A phenylalanine on one helix of the RiboL-PSP-HEPN domain-containing protein from Rhizobium loti offers a binder an aromatic ring to lie against. The site extends along that helix and takes in a second helical segment, neighbouring strands and the C-terminal loop.

The target sequence is: MEQDISLFILAAAKFEFFLVNRDIRFAHVTNVRGIRAVTGVNWSVIAVDVENRFPFASFDFAGRGILIFKETVPQYLTVAWGGALKWDSDNVPIDSWDRLLARSYAQLRNNVAHGNKHQMPAPFTYQRTLEFLPAGHALMDFVATQVFDEADWNTPIFN

The starting design, a 64-residue minibinder, is: MSEEEKKVLIKEYKFQIKLYENRIKVVKEAHKNGDMTPEDFEFALDYLEDVIDSLEYGIELLEQ

Here is the predicted structure of the unmutated complex.
């Protein structure tokens, strides 16, 4: 369980670094006299390339193991009345690659990186976040290998 | 996971941290030279530090 969270964190960092290195269009950048300062991942531009190759409307989400991202957005951590932490939901429909990447995937990545640093007390558990982890790996692998033809994006460097 | 496997993964984490630290150096140099607005600098630093913080958390999880 904690091992699965750790492996996801590493994969997500490698995935985002890979995307930005592959094509500067995939980064939010500031042009500073020939220096390209990366300020974040540009999911909307990436989503265009995904859509061009794999149209969202006809995609087999279940066969690729990412259906959960289309059906639900991962919950996000917020502050309830009285200052206690709670998990909350966004009811935005996931009807495009842009929304799937920028809302569902990005929320999962944020939950894994931040939610556990401020661990929610039981019974308001991170169980929904853990249900998304296999789909997160499948999504990253699909995008890197099938859209961008990079089979080695997550290959370990050390052994 | 074996202790040997954990040690290898920690090397992978540290490599990724170094890559992101190098990007922070580029952003800080651009800011120092007046080549970056304060707003853009804050956005870049927030993103890059967030990734590094996440990677450090991932190491903590392995070491538990």
């Amino acid at each position: 369980m904690e091992q699965d969270i750790s492996l996801f964190i590493l994969a997500a960092a490698k995935f985002e670094f890979f995307l930005v290195n592959r094509d500067i269009r995939f980064a939010h950048v500031t042009n500073v006299r020939g220096i390209r300062a990366v300020t974040g991942v540009n999911w909307s531009v990436i989503a265009v390339d995904v859509e061009n190759r794999f149209p969202f409307a006809s995609f087999d989400f279940a066969g690729r193991g990412i259906l959960i991202f289309k059906e639900t957005v991962p919950q996000y951590l917020t502050v309830a009345w009285g200052g206690a932490l709670k998990w909350d939901s966004d009811n935005v429909p996931i009807d495009s690659w842009d929304r799937l990447l920028a809302r569902s995937y990005a929320q999962l990545r944020n939950n894994v990186a931040h939610g556990n640093k401020h661990q929610m007390p039981a019974p308001f558990t991170y169980q929904r976040t853990l249900e998304f982890l296999p789909a997160g790996h499948a999504l990253m692998d699909f995008v890197a290998t099938q859209v961008f033809d990079e089979a080695d994006w997550n290959t370990p460097i050390f052994n | 996971m074996s202790e040997e496997e954990k040690k290898v993964l920690i090397k992978e984490y540290k490599f990724q941290i170094k890559l992101y630290e190098n990007r922070i150096k580029v952003v800080k140099e651009a800011h120092k030279n007046g080549d970056m607005t304060p707003e853009d600098f804050e956005f870049a630093l927030d993103y890059l530090e967030d990734v590094i913080d996440s990677l450090e958390y991932g190491i903590e999880l392995l070491e538990q």

All structures and changes in binding described here are computed, not measured. At the outset, the binder's first helix meets that phenylalanine, target F17, through L19, Y20 and R23, while its second helix reaches target E16, R109 and K117. Each design is made from the running best, initially the starting design, and compared with it.

The first design introduces L9I and L19Y in the first helix, and neither it nor the running best is predicted to be the better binder. Isoleucine lies against target L7 and L10 as leucine does, and tyrosine keeps the contact with target F17. Both mutations seem to preserve the hydrophobic fit, and neither is carried forward.

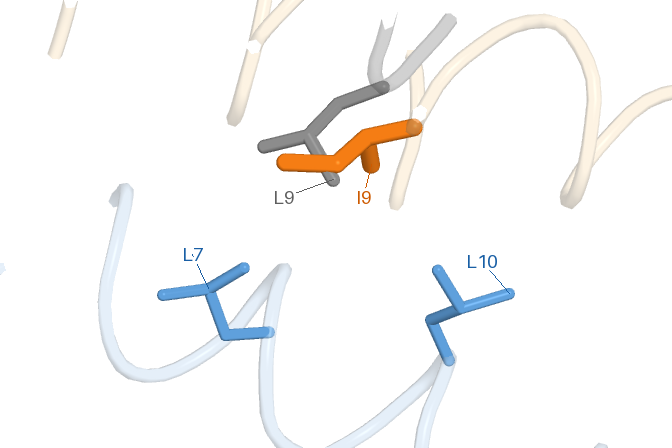
L9I is shown beside target L7 and L10, with the old side chain in gray, the new one in orange and target residues in blue. Dashes in these pictures mark polar contacts in a single prediction; the description keeps to bonds found in a majority of the models.

In the E12Q and S54A variant, the modelled interaction is greatly weakened. Binder E12 hydrogen-bonds to the backbone of target I157 and F158 in the C-terminal loop; glutamine gives this up and bonds to target K14. Alanine, like serine, rests against target A113. The likelier cause is loss of the carboxylate, a good acceptor for backbone amides, although the pairing leaves this unproven.

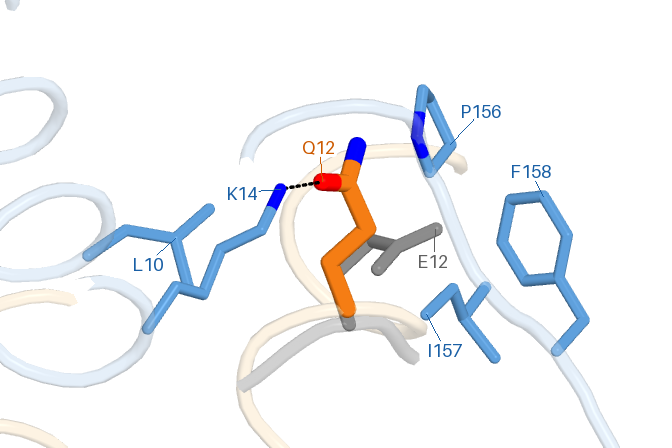
E12Q is shown with target L10, K14, P156, I157 and F158.

Together, Y20L and D50Q appear detrimental to predicted binding. Binder Y20 lies against target A13 and F17 and bonds to their backbone, while binder D50, in the second helix, forms a salt bridge with target R109. Neither replacement holds a lasting contact, so the missing ring, the missing charge or both may be responsible.

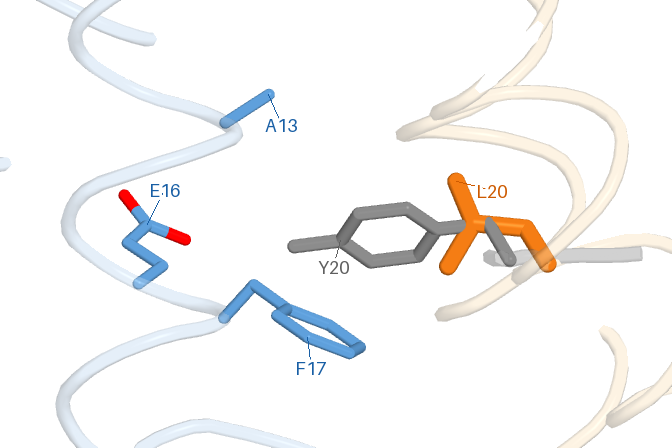
Y20L is shown with target A13, E16 and F17.

Should V8E and Q16M be made in the first helix, recognition of the target is expected to deteriorate sharply. Valine touches target F158 and N159, whereas glutamate only grazes F158. Methionine extends glutamine's contact with target K14 to A13 and F17, yet binder E12 loses its bond to the target F158 backbone. The added packing apparently cannot offset the disturbance nearby.

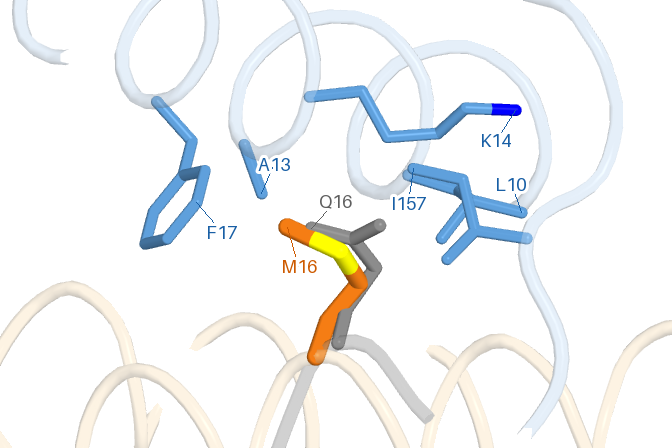
Q16M is shown with target A13, K14 and F17.

What Y13H and F15H do to predicted binding, relative to the running best, is improve it. In the first helix, H13 retains tyrosine's hydrogen bonding to target S6 and its contact with L10, while H15 takes phenylalanine's place against target I157 and F158. Such similar contacts do not explain the gain. Both mutations are carried forward in the new running best.

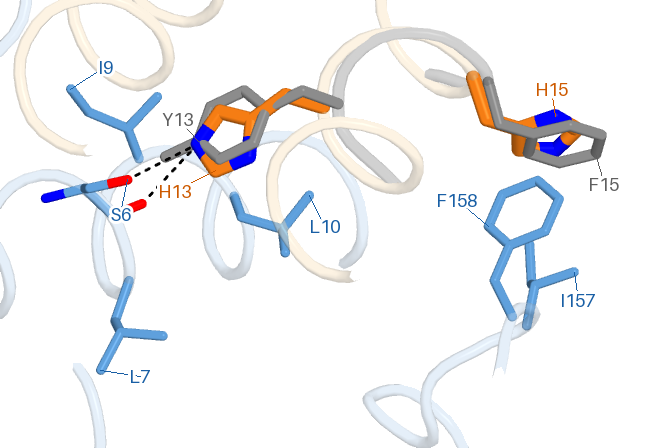
Y13H and F15H are shown with target S6, L10, I157 and F158.

Following N33Q and L61A, the binder is expected to hold the target about as tightly as the running best. Glutamine, late in the first helix, replaces a backbone-mediated bond to target R33 with another hydrogen bond and touches target V32. Alanine surrenders most of leucine's packing against target E2 and I5, which seems either dispensable or compensated. The running best stands.

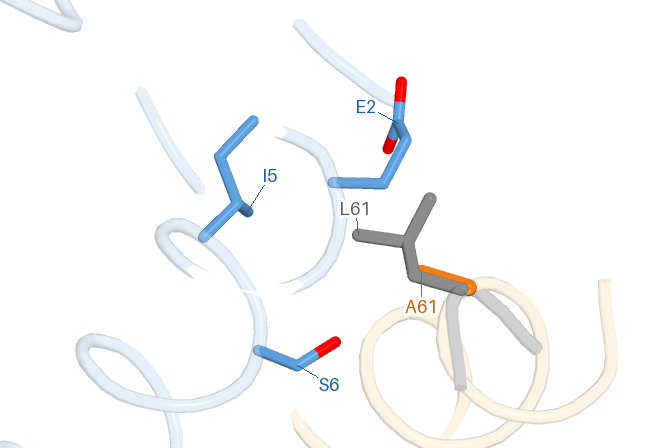
L61A is shown with target E2, I5 and S6.

Between the running best and a design with K11E and Y20F, the better predicted binder is the running best. Binder position 11 still touches target F158 despite its reversed charge. Phenylalanine keeps tyrosine's packing against target A13 and F17 but lacks the hydroxyl that bonds to their backbone. Taken with Y20L, this suggests that the hydroxyl matters, though K11E may contribute.

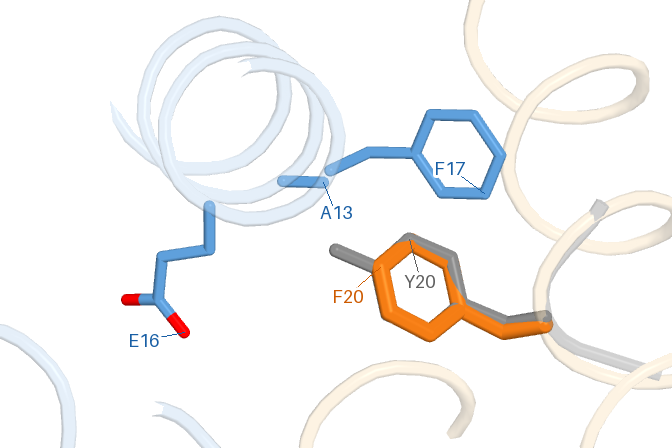
Y20F is shown with target A13, E16 and F17.

In the Q16L and L55S variant, the computed interaction is much weaker. Binder position 16 trades contact with target K14 for I157. In the second helix, L55 covers target I9, L10 and A13, whereas serine scarcely reaches I9. Binder E12 and Y20 also lose some bonding to the target backbone. Uncovering a hydrophobic patch is plausibly costly, but Q16L may share the blame.

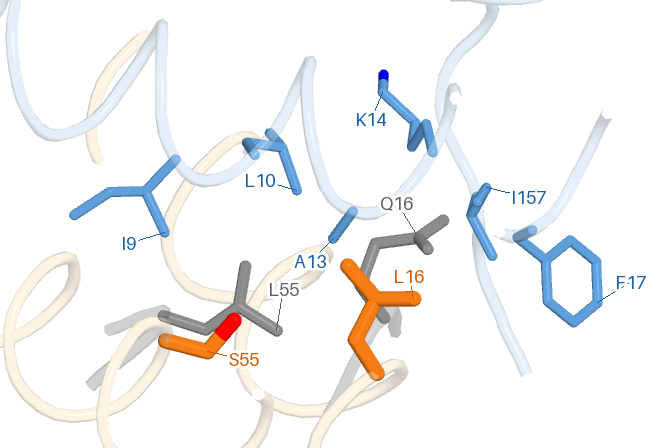
Q16L and L55S are shown with target I9, L10, A13, K14 and I157.

The combination of V8E and R23H appears harmful to modelled binding. Glutamate again makes little contact with target F158, and binder E12 loses its bonds to the loop backbone. Histidine bonds to the backbone of target V38 but abandons arginine's contacts with target F17, V20 and N21. Either mutation could be responsible, although both V8E designs disturb binder E12, perhaps by placing like charges a helical turn apart.

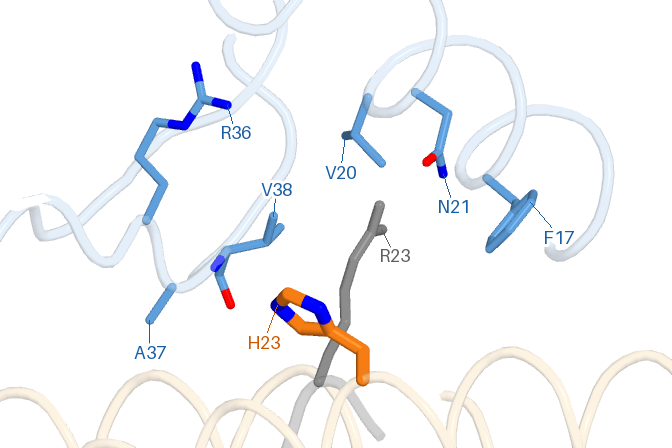
R23H is shown with target F17, V20, N21 and V38.

Should H13N and D35A be made, recognition is predicted to continue essentially unaltered. Asparagine only brushes target S6 and L10, losing histidine's hydrogen bonds, and alanine in the binder's connecting loop loses the salt bridge to target R33. These polar contacts therefore seem to contribute little, possibly because water competes well for them. Neither mutation is retained.

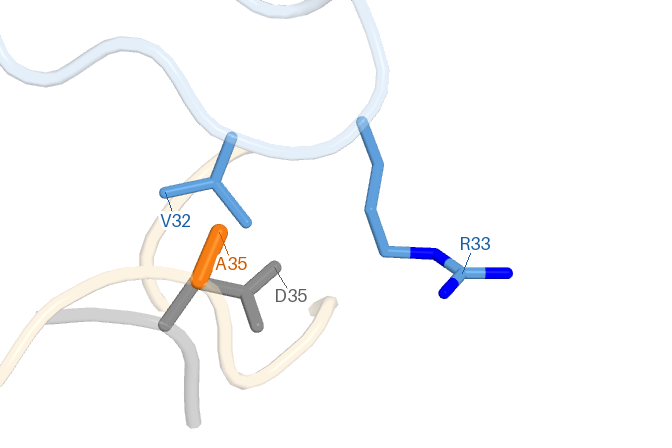
D35A is shown with target V32 and R33.

What F43R and G58E, both in the second helix, do to computed binding is essentially nothing. Binder position 43 hardly meets target T39 with either side chain. Glycine bonds to target S6 through its backbone; glutamate bonds to target S6 and N116 but approaches the like charge of target E2. Gains and penalties may cancel, and the running best is unchanged.

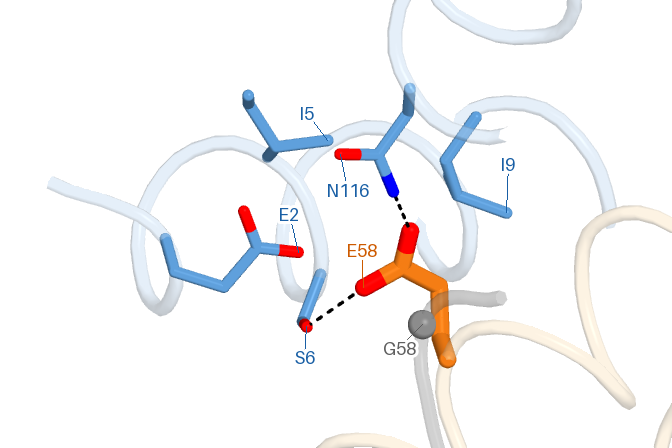
G58E is shown with target E2, S6, I9 and N116.

Following R23F and V26N in the first helix, the binder is predicted to hold the target more tightly. Phenylalanine forgoes arginine's bond to target N21 but, unlike histidine, keeps contact with target F17 and V20 as well as V38, a nonpolar cluster that plausibly suits its ring. Asparagine exchanges valine's contact with target A37 for I35 and bonds to the target R36 backbone. Either could supply the gain, and both join the running best.

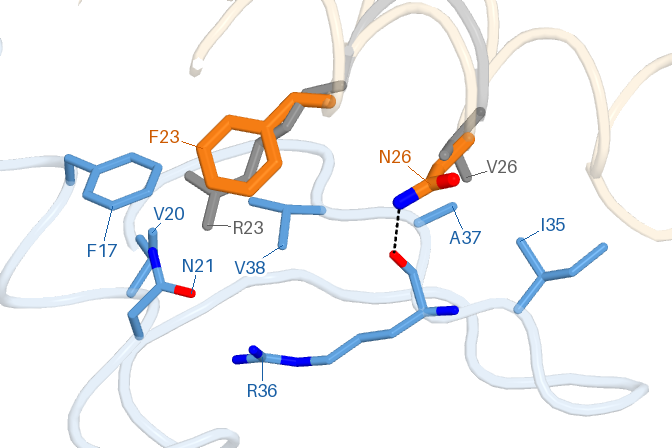
R23F and V26N are shown with target F17, V20, I35, R36 and V38.

Of the running best and the L19M and E29I variant, neither is computed to bind appreciably better. Methionine lies against target F17 as leucine does, and isoleucine touches target I35 as glutamate does. These first-helix positions appear tolerant, and the mutations are set aside.

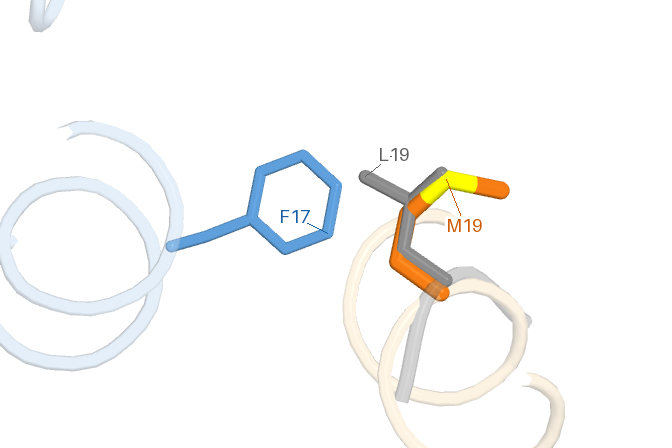
L19M is shown with target F17.

In the E29R and L48F variant, the predicted interaction is preserved. Arginine still touches target I35. Phenylalanine, in the second helix, settles against target V38 and T39, where leucine only skims V38, but binder N26 loses its contacts with target I35 and R36. One hold on the strands seems to replace another, and the running best stays.

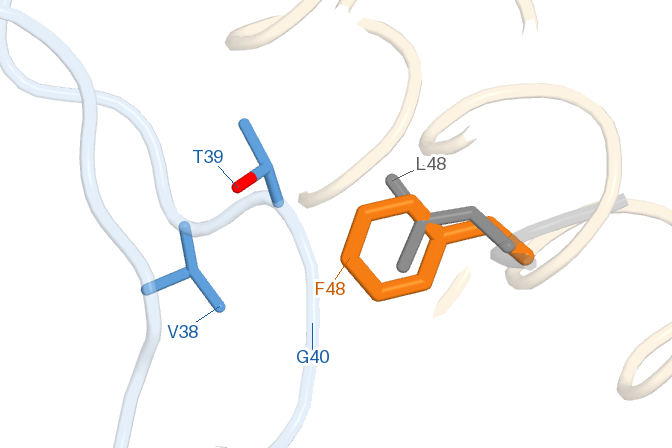
L48F is shown with target V38, T39 and G40.

The second-helix mutations D53F and L61M appear inconsequential for predicted binding. Phenylalanine replaces a salt bridge to target K117 with packing against the same lysine, perhaps an even exchange. Methionine keeps leucine's contact with target E2 but not I5, consistent with the tolerance seen for L61A. Neither is adopted.

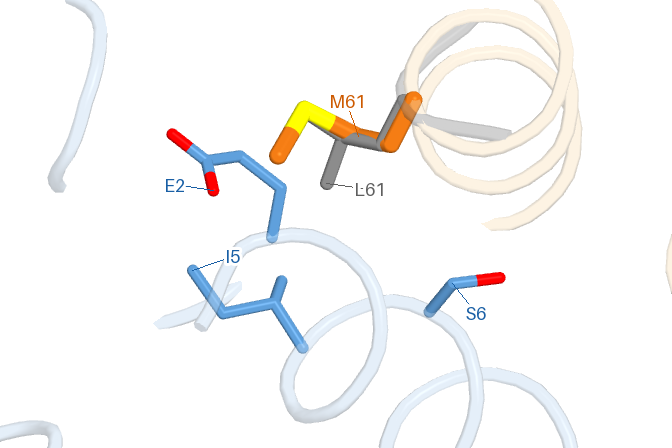
L61M is shown with target E2, I5 and S6.

Should Y47H and Q64Y be made, recognition is expected to deteriorate. Binder Y47, in the second helix, hydrogen-bonds to target E16 and lies against target G40; the shorter histidine loses the bond and makes only glancing contacts. The binder's terminal Q64 scarcely meets target E2, and tyrosine there finds no stable partner, making Y47H the likelier cause.

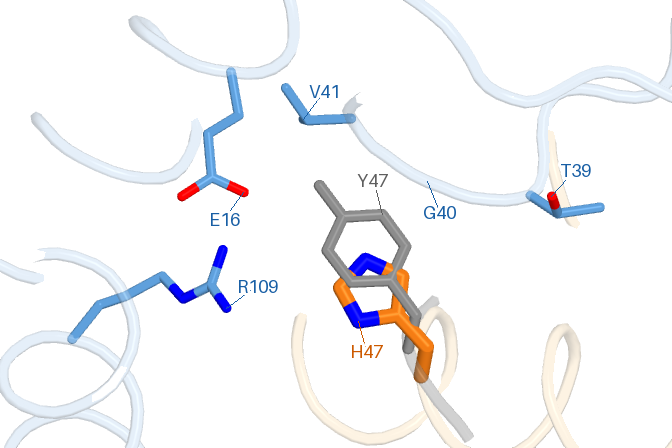
Y47H is shown with target E16, T39, G40 and R109.

The best design overall carries Y13H, F15H, R23F and V26N. It is predicted to bind far better than the starting design, and its interface is modelled with confidence.

Its sequence is: MSEEEKKVLIKEHKHQIKLYENFIKNVKEAHKNGDMTPEDFEFALDYLEDVIDSLEYGIELLEQ

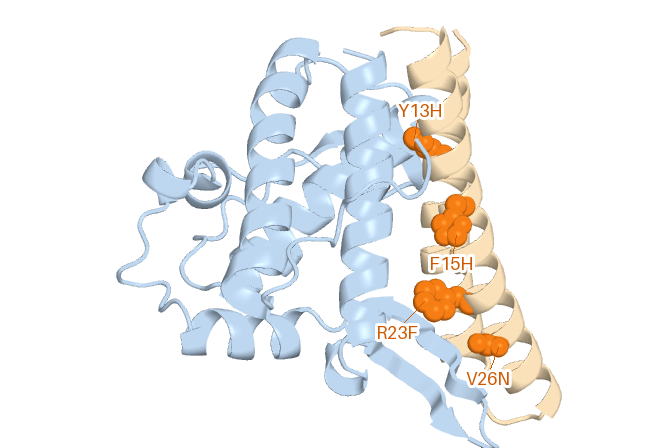
The whole final complex is shown with the target in pale blue, the binder in pale orange and the side chains that differ from the start as orange spheres.

Because every design pairs two mutations, preferences at single positions remain inferences. The predictions favor a binder that combines hydrogen bonds to the target backbone with cover for its hydrophobic patches. At the target's C-terminal loop, this means glutamate at binder position 12, with valine rather than another acid at 8. Along the target helix, it means tyrosines at binder positions 20 and 47, whose hydroxyls reach the backbone and target E16 respectively, and a hydrophobic side chain such as leucine at 55. Towards the strands, binder F23 and N26 are favored together, as are the histidines at 13 and 15 earlier in that helix.

Binder positions 9, 19, 29 and 61 tolerate the substitutions tried, and the salt bridges to target R33 and K117 seem replaceable. The predictions disfavor designs that remove either tyrosine hydroxyl, put a small polar residue at 55 or replace binder Q16 with a hydrophobic one. Most consistently, every design that breaks the bond from binder E12 to the backbone of target F158 is predicted to bind less well, whatever contacts it gains elsewhere.